User: The target is the bacterial PRD domain protein EF_0829/AHA_3910: MQLEDRLMILKEAGQIDEEVFTNVNKIIFMMKEEYNIELTEENGAMLVTHLSIALQRIKKGEIINQLDKEIFSQVKDNKFYKISEDIVNNIENLINVLIPFNEKVYIVMHLCALLEK

The starting antibody Fv, numbered sequentially along each chain: VH: QVQLQQSGPRLVRPSQTLSLTCAISGDSITNRFSSWSWIRQSPSRGLEWLGRTFYDGSLKNDYAVSVKSRITVNPDTSRNQFTLQLNSVTPEDTALYYCARRTIVRVGDTRTRRFYWGQGTLVTVSS VL: QSALTQPASVSGSPGQSITISCTGTSSNIGGYNLVNWYQQHPDKAPKVLLYEVSKRPSGVSSRFSGSKSGNTASLTISGLQAEDQADYHCSSYQRPEDRVFGGGTKLTVL

Advisor: All structures and outcomes here are model predictions, untested by experiment.

User: What's the binding verdict on VH R102→G + R106→D + R111→F?

Advisor: Unfavorable: much weaker predicted binding. VH R102 originally hydrogen-bonds to the backbone of target E33 and E34, VH R106 sits near the like-charged target K82, and VH R111 lies against target K82 and I83. The variant has no reliable pose. Losing the hydrogen bonds may hurt, but no mutation can be singled out.

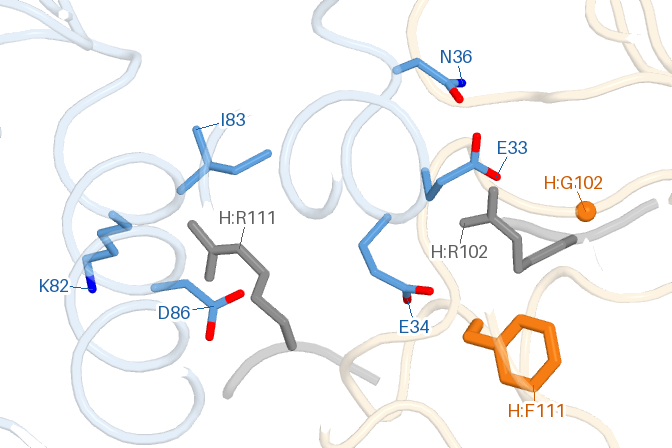
VH R111→F + R102→G laid onto the earlier pose near target E33, E34, K82 and I83, with old side chains gray, new ones orange and target residues blue. Here and below, any dashes link polar atoms that lie close in one sampled model; some don't hold up in repeat predictions, and the text doesn't count them.

User: Claim: VH R113→H binds better than the running best. Agree or disagree?

Advisor: Disagree; it is predicted to bind far worse. The arginine forms a salt bridge with target E34. Histidine, shorter and mostly neutral, probably cannot replace it, though the new pose is too uncertain to tell.

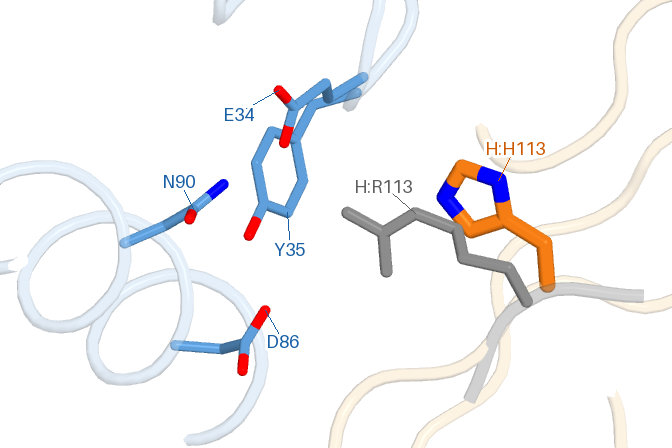
VH R113→H with target E34, Y35, D86 and N90.

User: Report the expected outcome of VH Y55→N + VH I104→P + VL K55→D.

Advisor: Likely severely impaired. VH I104 rests against target Y35, while VH Y55 and VL K55 only graze target N36 and N90, respectively. No dependable pose emerges afterward. Proline may distort CDR-H3, but its effect is not isolated.

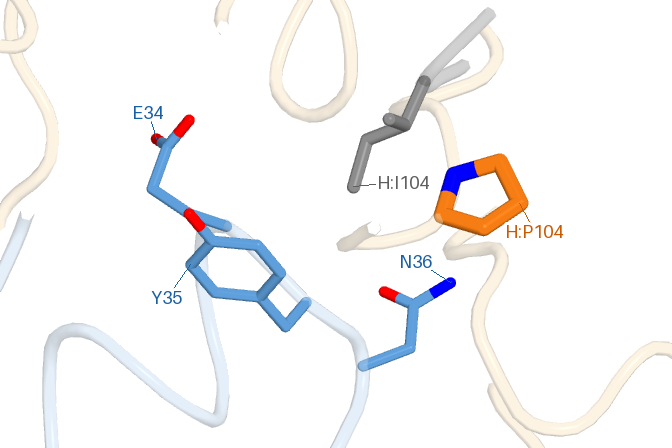
VH I104→P laid onto the earlier pose beside target E34, Y35 and N36.

User: What is the expected affinity change for VH R106→A + R111→N + R113→N?

Advisor: A large predicted decrease. These mutations remove the CDR-H3 side chains that meet target K82, I83 and E34, and the new contacts cannot be assigned. Any relief of repulsion between VH R106 and target K82 is apparently outweighed.

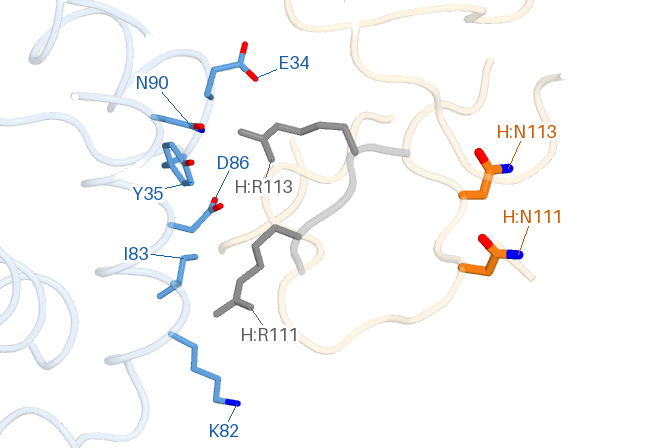
VH R113→N + R111→N laid onto the earlier pose near target E34, K82, I83 and D86.

User: What's the verdict on VH S35→H?

Advisor: Unfavorable: far weaker modelled binding. This CDR-H1 serine only brushes target N36, so lost contacts explain little. Histidine may be too bulky here, but there is no trustworthy pose to check.

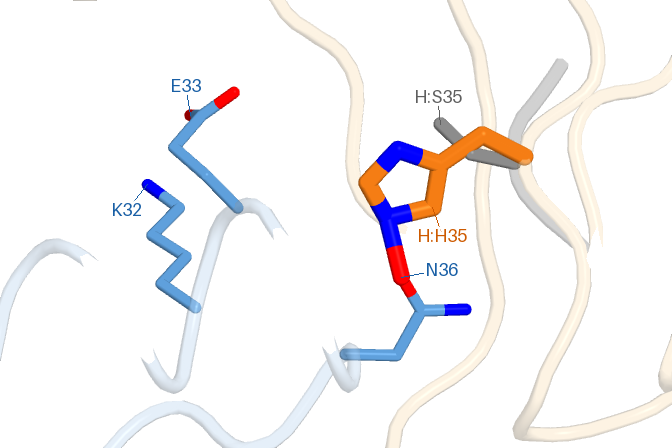
VH S35→H with target K32, E33 and N36.

User: Claim: VH S34→T + VH K60→V + VL R95→V beats the running best. Agree?

Advisor: Disagree; computed binding is much worse. Beforehand, the VH S34 backbone hydrogen-bonds to target N36, VH K60 pairs with target E38, and VL R95 skims target F29. The variant cannot be placed confidently, leaving the cause unresolved. The start remains the running best.

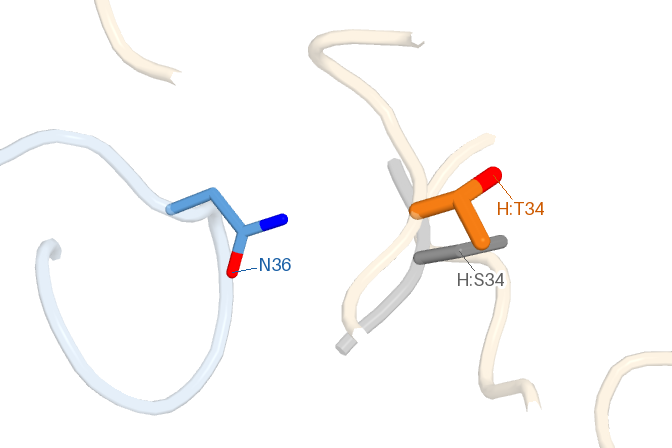
VH S34→T beside target N36.

User: Report the expected outcome of VL L34→F.

Advisor: Likely improved, making it the running best. In CDR-L1, leucine contacts target E34, whereas phenylalanine also reaches target M30 and N90. The larger ring plausibly fills space between helices. Elsewhere, VH R32 gains a hydrogen bond to the target L115 backbone, and VL Y93 and E97 gain packing against target E34 and F29, respectively.

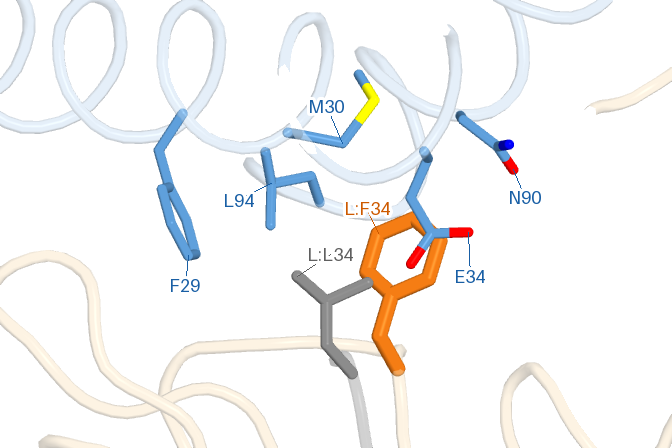
VL L34→F among target F29, M30, E34, N90 and L94.

User: What affinity change is expected for VH R111→Y?

Advisor: A predicted increase, and the mutation is carried forward. In the running best, this CDR-H3 arginine no longer holds a steady contact. Tyrosine lies against target K82, I83 and D86, and VH R113 gains a salt bridge to target D86. A neutral ring probably suits this helix better than a positive charge beside lysine. The VH R32 bond to target L115 and the VL F34 contact with target N90 drop out.

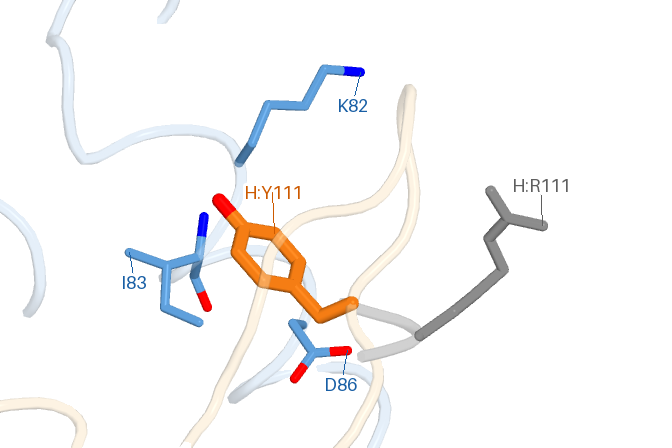
VH R111→Y with target K82, I83 and D86.

User: What's the binding verdict on VL D98→G?

Advisor: Indifferent: no real predicted change, so it is not kept. The CDR-L3 aspartate has no stable target contact, and glycine merely grazes target F29. VL R99 loses its salt bridge to target E33, and VH R102 its packing against target E34, at no evident net cost.

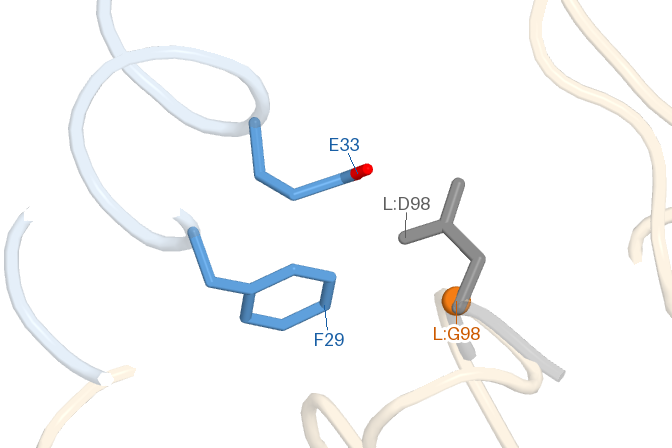
VL D98→G with target F29 and E33.

User: Claim: VH Y111→D is a better binder. Agree or disagree?

Advisor: Disagree; it is expected to bind worse. Aspartate gives up the ring's contacts with target K82, I83 and D86, and the bridge from VH R113 to target D86 disappears. It is probably too short, and may be repelled by that target aspartate. Gains elsewhere, including VH V107 against target K82, do not appear to compensate.

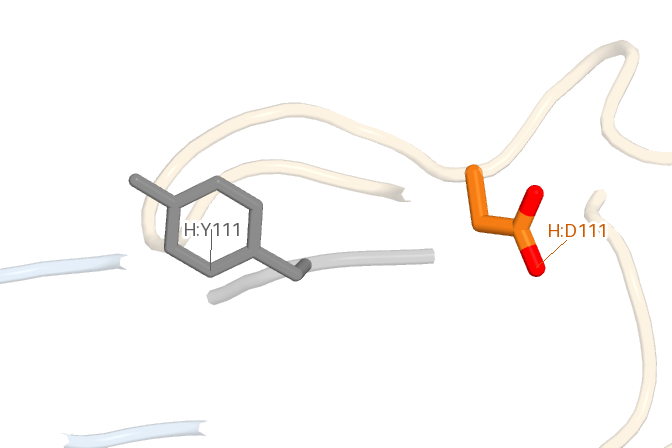
VH Y111→D, with the old binder laid onto the new pose and no target residue near enough to draw.

User: Report the expected outcome of VL Y93→L + R95→E + D98→G.

Advisor: Likely improved; all three CDR-L3 mutations join the running best. VL L93 keeps the tyrosine's packing against target F29 and E33 but loses its contact and hydrogen bond with target E34. VL E95 settles against target F29, where arginine only brushed target N25, and VL G98 lightly touches target F29 and E33.

VL R99 switches its salt bridge from target E33 to E34, and VL E52 no longer sits close to the like-charged target E34. VL Y32 and F34 also gain contacts with target L94 and N90, respectively. Better charge pairing and packing may explain the gain, but no single mutation earns the credit.

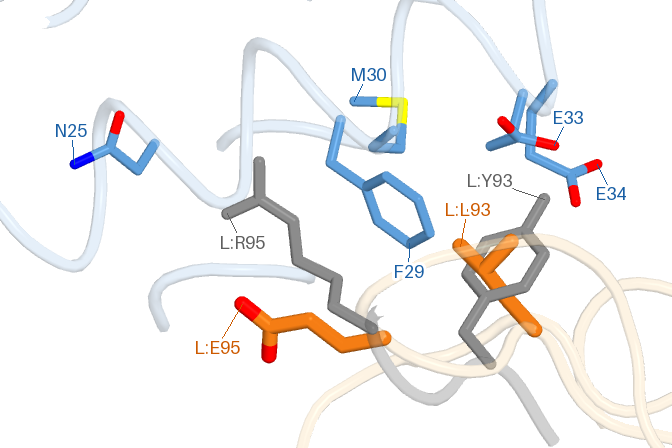
VL Y93→L + R95→E with target N25, F29, E33 and E34.

User: What is the expected affinity change for VH Y111→F?

Advisor: None to speak of in the prediction, so tyrosine stays. Both rings meet target K82 and I83, with phenylalanine also touching target D86. The hydroxyl seems dispensable.

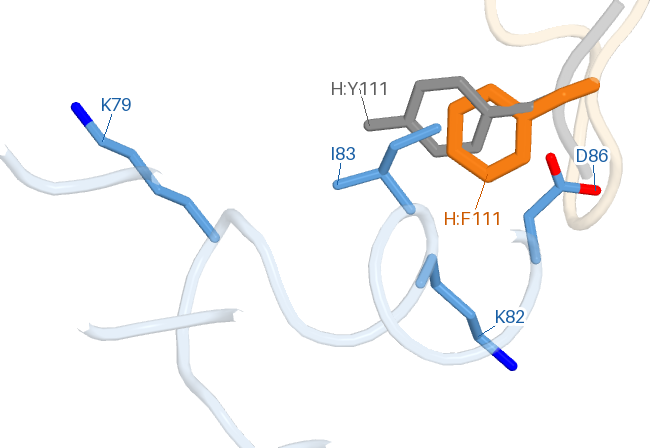
VH Y111→F with target K79, K82, I83 and D86.

User: What's the verdict on VH F54→T + VH Y111→W + VL L93→W?

Advisor: Unfavorable: much weaker predicted binding. In CDR-H2, VH F54 spans target K32 and N36, while threonine reaches only the latter. Both tryptophans preserve their positions' contacts, and VH W111 adds target D86. However, VH R52 loses its hydrogen bond to target N36, and VH R113 its bridge to target D86. Lost packing, added bulk or both could be responsible.

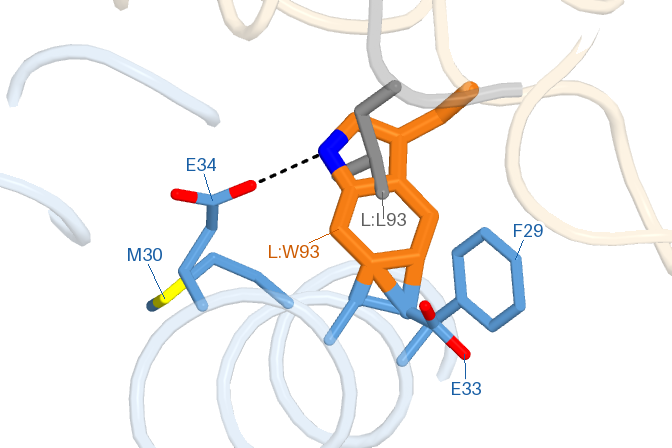
VL L93→W with target F29, M30, E33 and E34.

User: Claim: VH K60→Y improves on the running best. Agree?

Advisor: Disagree; modelled binding is about equal, and lysine stays. Tyrosine trades this CDR-H2 salt bridge with target E38 for packing against the same residue. Other shifts may cancel out: for example, VH D56 gains a bridge to target K117 while VH R113 loses its bridge to target D86.

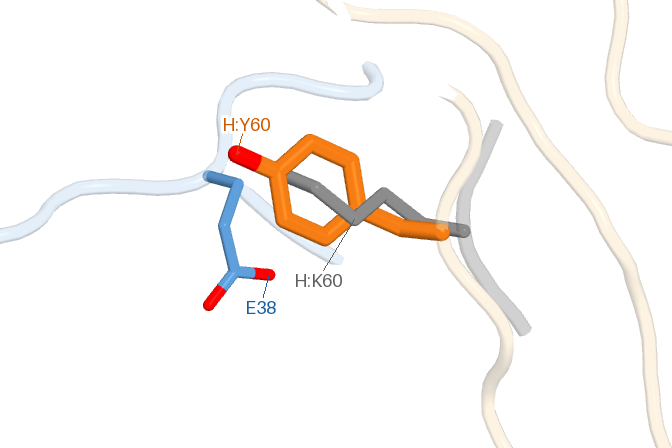
VH K60→Y beside target E38.

User: Report the expected outcome of VH K60→F.

Advisor: Likely comparable, leaving the running best unchanged. Ring packing again replaces the salt bridge with target E38, suggesting that either interaction serves.

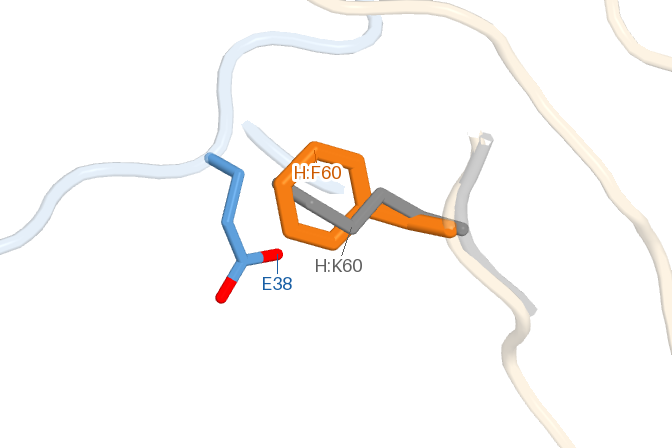
VH K60→F beside target E38.

User: Which design is best overall?

Advisor: The one carrying VH R111→Y with VL L34→F + Y93→L + R95→E + D98→G. It is predicted to bind far better than the start, with a confidently modelled interface.

Its sequence: VH: QVQLQQSGPRLVRPSQTLSLTCAISGDSITNRFSSWSWIRQSPSRGLEWLGRTFYDGSLKNDYAVSVKSRITVNPDTSRNQFTLQLNSVTPEDTALYYCARRTIVRVGDTYTRRFYWGQGTLVTVSS VL: QSALTQPASVSGSPGQSITISCTGTSSNIGGYNFVNWYQQHPDKAPKVLLYEVSKRPSGVSSRFSGSKSGNTASLTISGLQAEDQADYHCSSLQEPEGRVFGGGTKLTVL

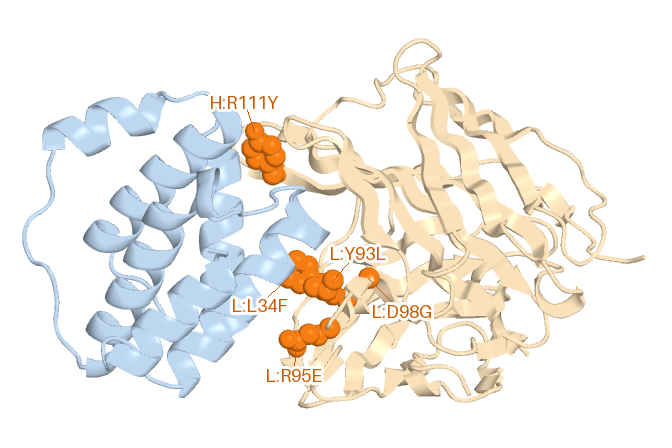
The whole final complex, with the target pale blue, the binder pale orange and side chains that differ from the start as orange spheres.

User: What does this target want from a binder?

Advisor: The predictions favor aromatic rings against its helices: phenylalanine at VL 34 over target M30, E34 and N90, and tyrosine or phenylalanine at VH 111 over target K82 and I83. They favor VL L93, E95 and G98 as a set near target F29.

In the best model, arginines meet the acidic surface: VH R52 pairs with target E33, VH R102 and VL R99 with target E34, and VH R113 with target D86. VH F54 and I104 supply hydrophobic packing, while the VH R32 and S34 backbones hold target N36. VH 60 accepts lysine, tyrosine or phenylalanine.

The predictions disfavor histidine at VH 35 or 113 and aspartate at VH 111. Replacing VH F54, R102 or I104 also looks risky, although that evidence comes only from combined mutations.